The starting design is a 91-residue helical minibinder that rests its first two helices against an SSCRP protein from Tolypocladium.

Target sequence: MKYSALSIGLFAGALGAPPSEVFMRDDVQTAHLTFHTDSCPETYALAVKADGSTVETAHDGLDIFLIDAPDYLAYSMCKFQTPGEVTLSTKLASDNVTTQIVLSPPQPVLSVRCEGKCLGTYVACYTSSGMLVGPCCNGFCAADLCRPWNTGR

Starting design: QNENLSEELRELIRDVAKNLEMLVEMIRQGVSDEYVLDFLQKLAQKVEKEPDAGEIVEALKEIIRVLKEKGREEAVKLMEEIVEEMMRAIQ

The two are predicted to dock like this:
């Protein structure tokens, strides 16, 4: 635990509206990930607390090619352990909203570790006084709110 | 003088500038180049749909090119310059 000095950065500590992270463990976000196998239609879901702890998937026999990350910036803030080397990229799902992480080549995901704060949909990315609050978990900043990618101006 | 910009275009410019400021901060926190490129490509695709947004789209594409060809530090310099220009344009 540990890293109370991590609050010194505007961004790193700036999920700013809450008390410092050492005071309120309840502010830890949970990433809700869905893992899609290379063979249709098997999937599994995992809830990963973004507290730096490692969560085992218990699915080391399934080749994963996509991970849905609708509510957390998992591409940036999570580490995925795989048996071999993997290249990760992202795309939007067919709904044009959900960020998917693409694994190339497909292979099992053994564990996941997530850490960091991002802003949920329709949460303010800028304050009324013009200060940056942080990055959006899934989307972009428009009219000072985090918005889904499929929303127009 | 930029009094002739529509209010819709002013808001678009402001929103893009704010997203670029966010990306600069994320780069400083160590986010991957791949994330930054993906975000910029999605943002450019959204902005391209807006009327009179051609210069904004060209600016986003130039940031993408600089990040790929010259690396993160040069991309950040360019992003900061573009943010300053955008904020001046909407004053």
């Amino acid at each position: 635990m540990k890293y109370s000095a991590l609050s010194i950065g505007l961004f790193a500590g700036a999920l700013g509206a809450p008390p410092s992270e050492v005071f309120m463990r309840d502010d830890v976000q949970t990433a809700h990930l869905t893992f899609h196998t290379d063979s249709c239609p098997e999937t599994y879901a995992l809830a990963v607390k973004a507290d730096g702890s490692t969560v085992e998937t218990a699915h080391d026999g399934l080749d994963i090619f996509l991970i849905d990350a609708p509510d957390y910036l998992a591409y940036s803030m999570c580490k995925f352990q795989t048996p071999g080397e993997v290249t990760l990229s992202t795309k939007l799902a067919s709904d044009n909203v959900t960020t998917q992480i693409v694994l190339s080549p497909p292979q099992p995901v053994l564990s996941v570790r997530c850490e960091g704060k991002c802003l949920g949909t329709y949460v303010a990315c800028y304050t009324s006084s013009g200060m940056l609050v942080g990055p959006c978990c899934n989307g972009f900043c428009a009219a000072d709110l985090c918005r889904p990618w499929n929303t127009g101006r | 003088q930029n009094e002739n910009l529509s209010e819709e275009l002013r808001e678009l410019i402001r929103d893009v500038a704010k997203n670029l400021e966010m990306l600069v901060e994320m780069i400083r926190q160590g986010v991957s180049d791949e994330y930054v490129l993906d975000f910029l490509q999605k943002l450019a695709q959204k902005v391209e749909k807006e009327p009179d947004a051609g210069e904004i789209v060209e600016a986003l594409k130039e940031i993408i090119r600089v990040l790929k060809e010259k690396g993160r530090e040069e991309a950040v310099k360019l992003m900061e310059e573009i943010v300053e220009e955008m904020m001046r344009a909407i004053q």

On helix 1, D15 and K18 form salt bridges with the target's R153 and D144, N19 hydrogen-bonds to its C141 backbone, and M22 lies against its L132 and P135. On helix 2, E34 and Y35 meet the target's Y75 and L73, while F39, K42 and K46 gather around its W149. All structures and binding effects here are computational inferences, not experimental observations. Each trial edits the best design so far, called the baseline.

What happens with D15N, E21K and F39L together? Predicted binding is much weaker, and no reliable pose emerges. In the baseline, D15 pairs with the target's R153, E21 hydrogen-bonds to Y126, and F39 sits against F140 and W149. Removing a charge, reversing another or losing an aromatic ring could each be responsible.

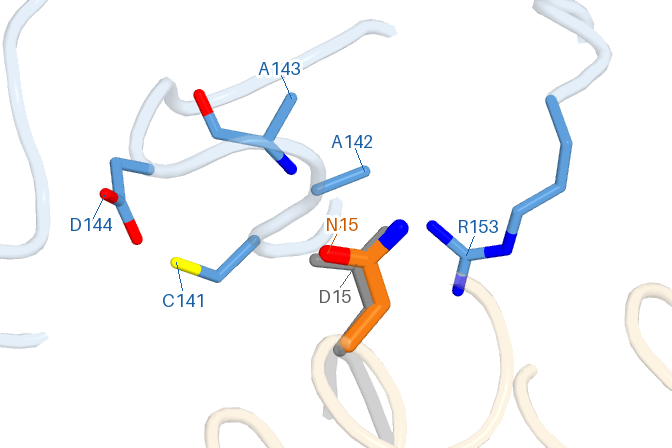
D15N overlaid on the earlier pose near the target's C141, A142, A143, D144 and R153, with the old side chain gray, the new one orange and target residues blue. Each close-up shows one of several predicted models, with close polar atoms joined by dashes; some don't hold up in repeat predictions, and the text doesn't count them.

How do E25R, A44P and K46F fare? The variant ranks lower. R25 gives up the glutamate's contacts with the target's F11 and L132. F46 touches R153 but loses the lysine's packing on F140 and W149 and its hydrogen bonds to the target backbone. P44 makes no lasting target contact, though a proline may strain helix 2.

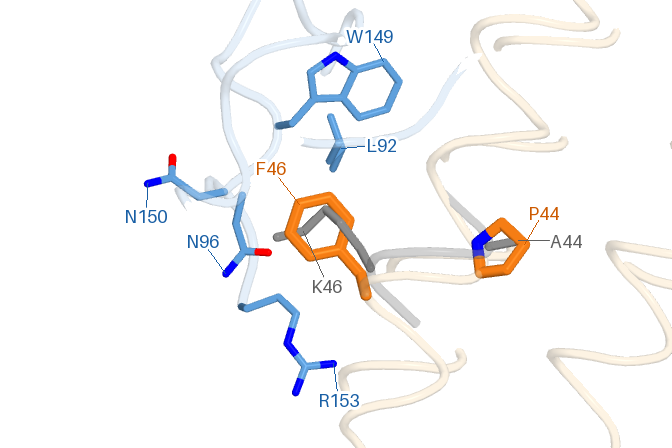
K46F and A44P, with the old binder overlaid on the new pose, near the target's L92, W149, N150 and R153.

What about F39L, K42I and E50K? This set is predicted to be strongly deleterious, leaving the binder's placement uncertain. It shortens two side chains that lie against the target's W149 and puts a positive charge where E50 meets R153. Poorer packing and repulsion are both plausible causes.

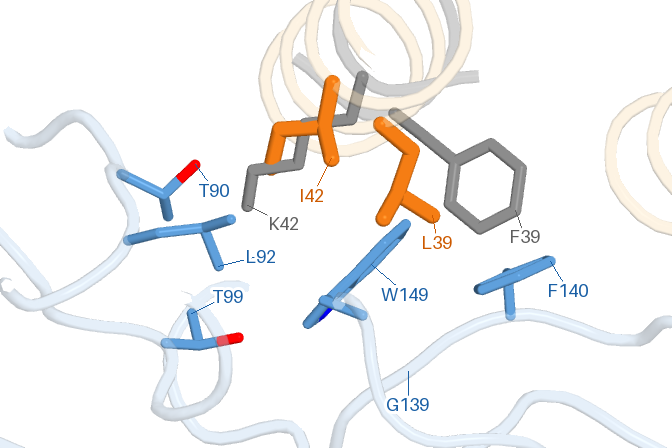
K42I and F39L with the target's T90, L92, T99, F140 and W149.

What does S32P do alone? It ranks far lower, with no dependable pose. S32 lies in the loop between the two binding helices and has no regular contact with the target, so contacts do not explain the result. Proline restricts the backbone and might change how the helices are presented.

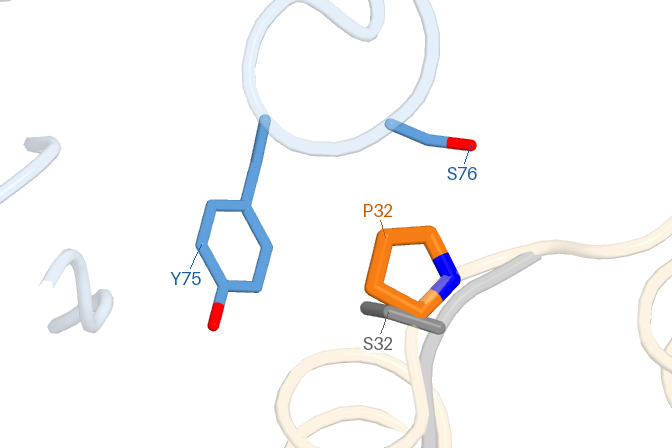
S32P overlaid on the earlier pose beside the target's Y75 and S76.

And S32P combined with E21N and K46E? Predicted binding is stronger, and this becomes the baseline. N21 keeps the hydrogen bond to the target's Y126. E46 still packs against F140 and W149, but in a shifted pose it bonds to the backbone of N150 instead of W149 and T151. P32 makes no lasting target contact. No edit can take sole credit, but the proline's effect evidently depends on the sequence around it.

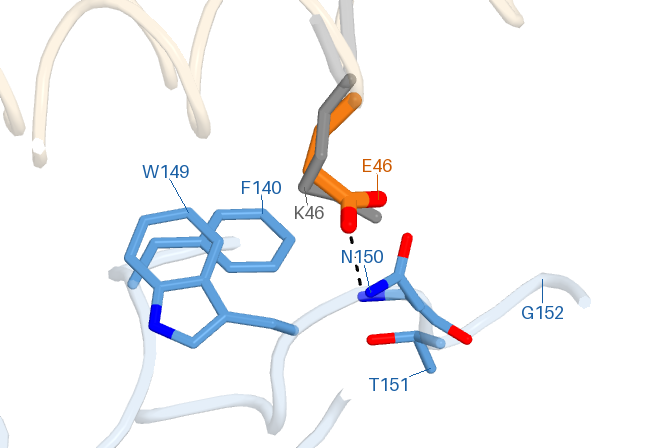
K46E with the target's F140, W149, N150, T151 and G152.

How does the new baseline respond to N21S and F39L? The pair is computed to be highly unfavorable and yields no convincing pose. Serine may be too short to reach the target's Y126. Every variant carrying F39L has dropped sharply, which suggests that F140 and W149 favor an aromatic partner, although that edit is never tested alone.

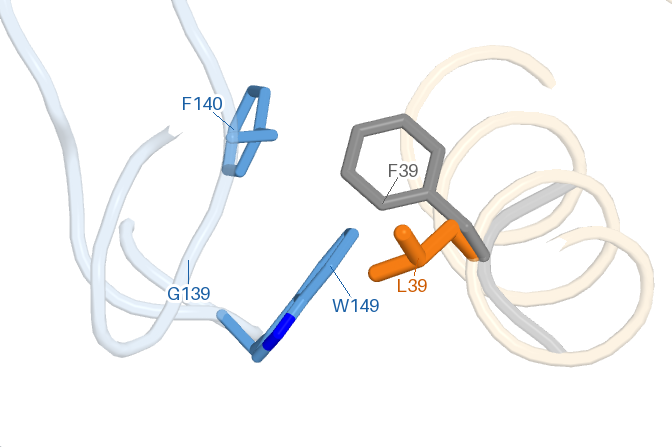
F39L overlaid on the earlier pose near the target's G139, F140 and W149.

What comes of E25M, K42L and L43R? Predicted binding is far weaker, without a settled pose. In the baseline, E25 contacts the target's L132, K42 lies along L92 and W149, and L43 only grazes F140 and W149. Arginine at 43 may put a charge somewhere poorly suited to it, but the three effects cannot be separated.

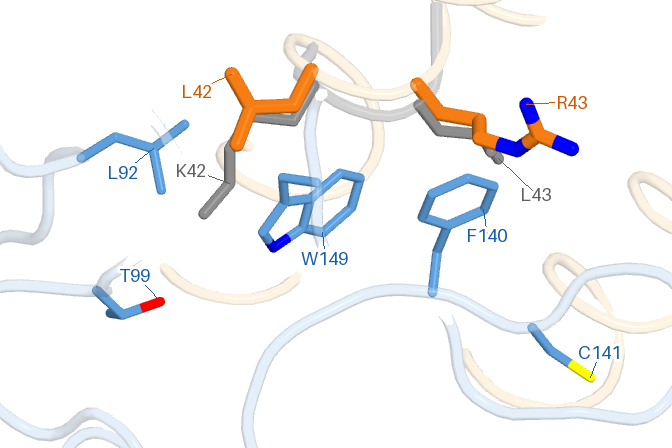
K42L and L43R overlaid on the earlier pose near the target's L92, T99, F140 and W149.

What is the effect of E34F with E46D? The design ranks much lower and cannot be placed with confidence. Phenylalanine might seem a natural partner for the target's Y75, which E34 touches, but any benefit is invisible here. Aspartate keeps the charge at 46 while losing one carbon, perhaps falling short of F140, W149 and the N150 backbone.

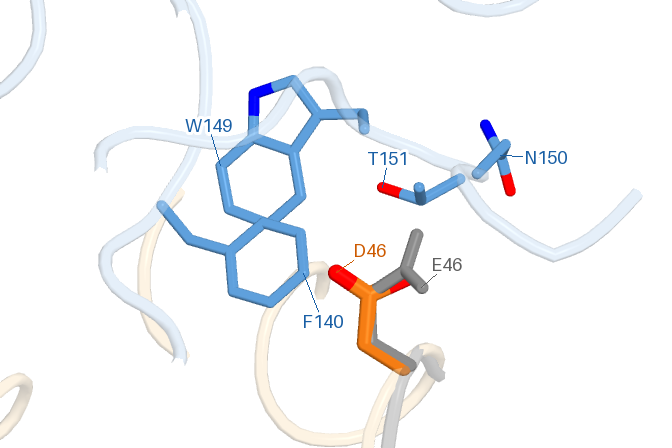
E46D overlaid on the earlier pose near the target's F140, W149, N150 and T151.

What if E46D comes with E34G and K42R instead? This too is predicted to be strongly deleterious, with no clear pose. Glycine removes the side chain facing the target's Y75 and can loosen a helix, while arginine adds bulk beside L92 and W149. E46D is a shared suspect, but both trials also replace E34.

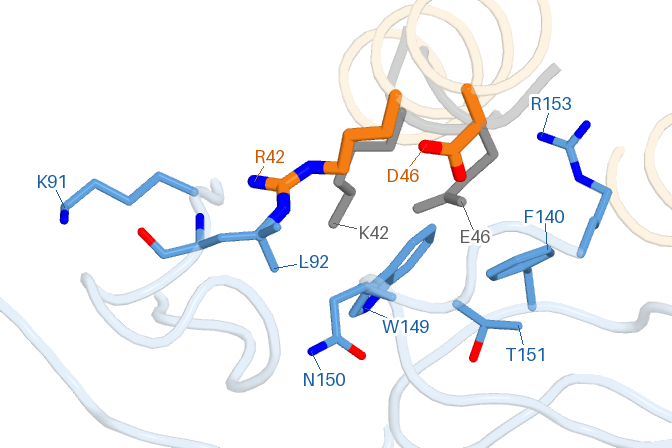
K42R and E46D with the target's L92, F140, W149, N150 and R153.

What does the single edit E25Y do? It is computed to be favorable and is carried forward. The glutamate touched the target's L132, and tyrosine reaches both L132 and the target's P18. A broad ring probably suits these nonpolar neighbors better than a carboxylate. The pose also shifts, bringing the binder's N19, V31 and L43 against the target's F140, S76 and W149, respectively.

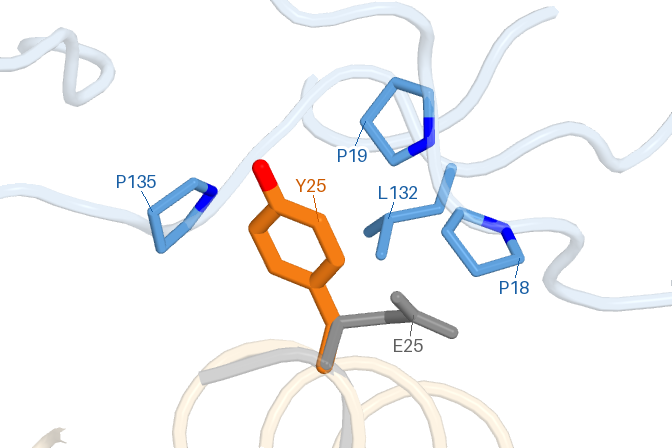
E25Y, with the old binder overlaid on the new pose, near the target's P18, P19, L132 and P135.

How does K18H fare? Predicted binding is much weaker. The binder's K18 packs on the target's Y126, hydrogen-bonds to it through the backbone and forms a salt bridge with D144. With histidine, the binder adopts a different pose in which H18 meets Y75 and T90. Shorter and mostly uncharged, histidine probably cannot hold the original site as lysine does.

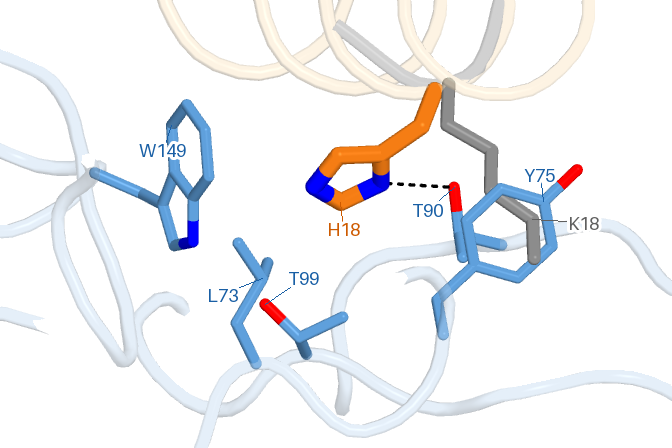
K18H, with the old binder overlaid on the new pose, near the target's L73, Y75, T90 and W149.

And E46R by itself? It ranks far lower, and no trustworthy pose remains. Glutamate here packs against the target's F140, W149 and N150 and hydrogen-bonds to the N150 backbone. Arginine is bulkier and donates hydrogen bonds where glutamate accepts them. The starting design holds a pose with lysine here, so positive charge is unlikely to be the whole explanation.

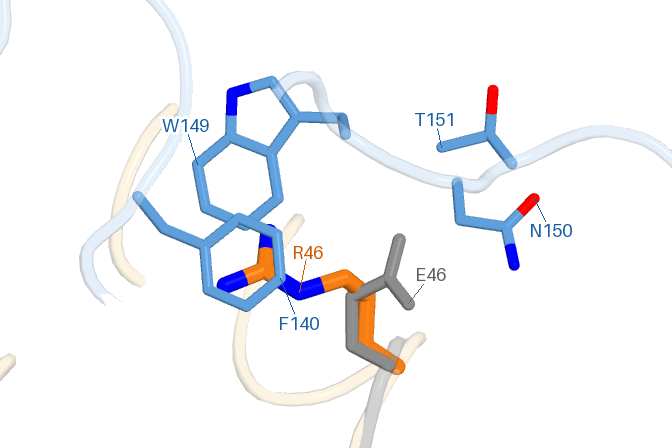
E46R overlaid on the earlier pose near the target's F140, W149, N150 and T151.

What follows from N21E, Y35F and V76K? Together they are computed to be highly unfavorable. Locally, little is lost: E21 still bonds to the target's Y126, and F35 keeps L73 and Y75 while adding S76. However, the pose shifts, and the contacts that N19, V31 and L43 gained with E25Y disappear. The binder's V76, on helix 4, has no steady target contact, so lysine there might act by disturbing the fold.

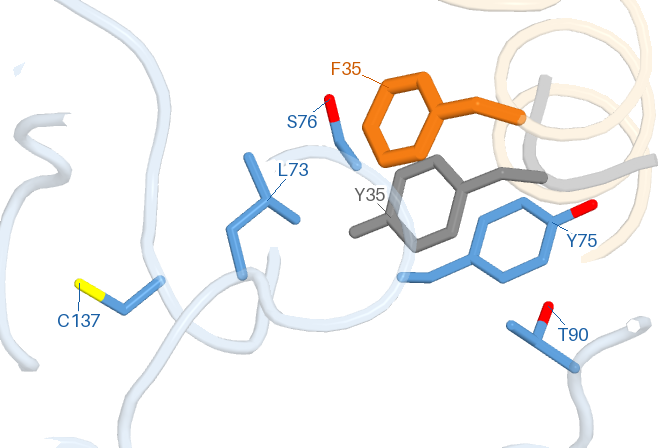
Y35F with the target's L73, Y75, S76, T90 and C137.

What do D38F and K42Q do as a pair? They are predicted to be beneficial, and both enter the baseline. D38 had no lasting contact in the previous baseline, whereas F38 settles against the target's T90, K91, L92, T99 and W149. Q42 keeps W149 and adds L92. The pose shifts, pulling L43 and E46 off W149, breaking the bond from E46 to the N150 backbone and bringing K49 near the like-charged R153. The new aromatic packing plausibly outweighs those costs, though neither edit is isolated.

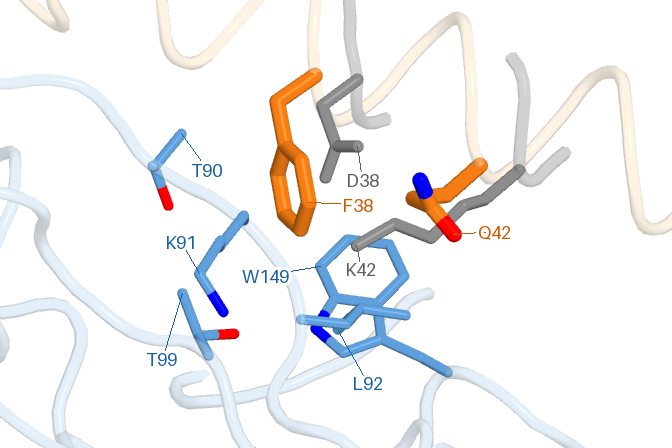
D38F and K42Q with the target's T90, K91, L92, T99 and W149.

How do E34K, F38I and K49R compare? Predicted binding is far weaker. As the pose shifts, K34 contacts the target's S89 in place of Y75, and I38 merely brushes T90, losing the ring's broad footprint. R49 gains a hydrogen bond to N150, but the design drops regardless. This fits a need for a large side chain at 38, without proving it.

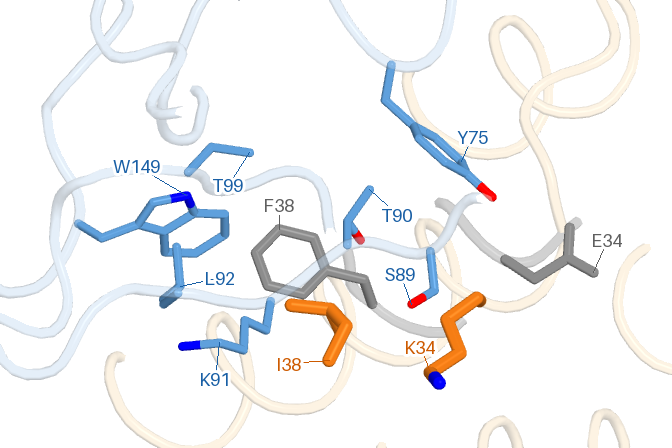
F38I and E34K with the target's Y75, S89, T90, L92 and W149.

The best design overall carries E21N, E25Y, S32P, D38F, K42Q and K46E. It ranks far higher than the start, and its interface is predicted with confidence.

Final design: QNENLSEELRELIRDVAKNLNMLVYMIRQGVPDEYVLFFLQQLAQEVEKEPDAGEIVEALKEIIRVLKEKGREEAVKLMEEIVEEMMRAIQ

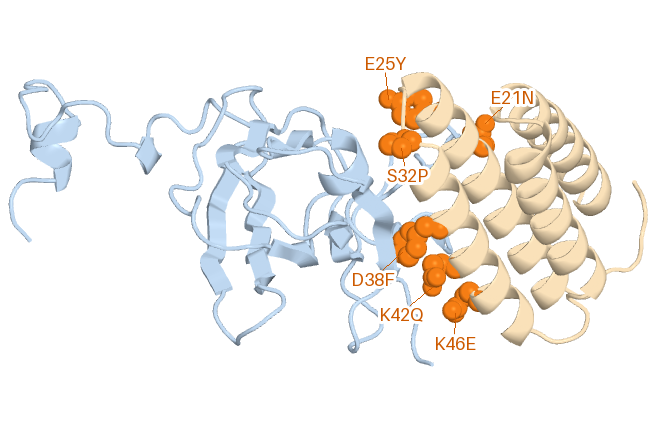
The final complex, with the target pale blue, the binder pale orange and side chains that differ from the start as orange spheres.

On helix 1, the predictions favor lysine at 18 for the target's Y126 and D144, and tyrosine at 25 beside L132. These are the clearest lessons because single edits test them. The model also retains D15 and N19 bonding to the target backbone, a hydrogen-bonding side chain at 21 for Y126, and methionines at 22 and 26 against P135.

On helix 2, the predictions favor aromatic rings at 38 and 39 around the target's W149, glutamine at 42 alongside F38, and glutamate at 46, which ends up touching F140 and bonding to T151. P32, E34 and Y35 cover the target's Y75, although the proline succeeds only alongside other edits. The changes to avoid are histidine at 18 and arginine at 46 and, more tentatively, smaller side chains at 38, 39 or 46, replacements for E34, and proline within helix 2.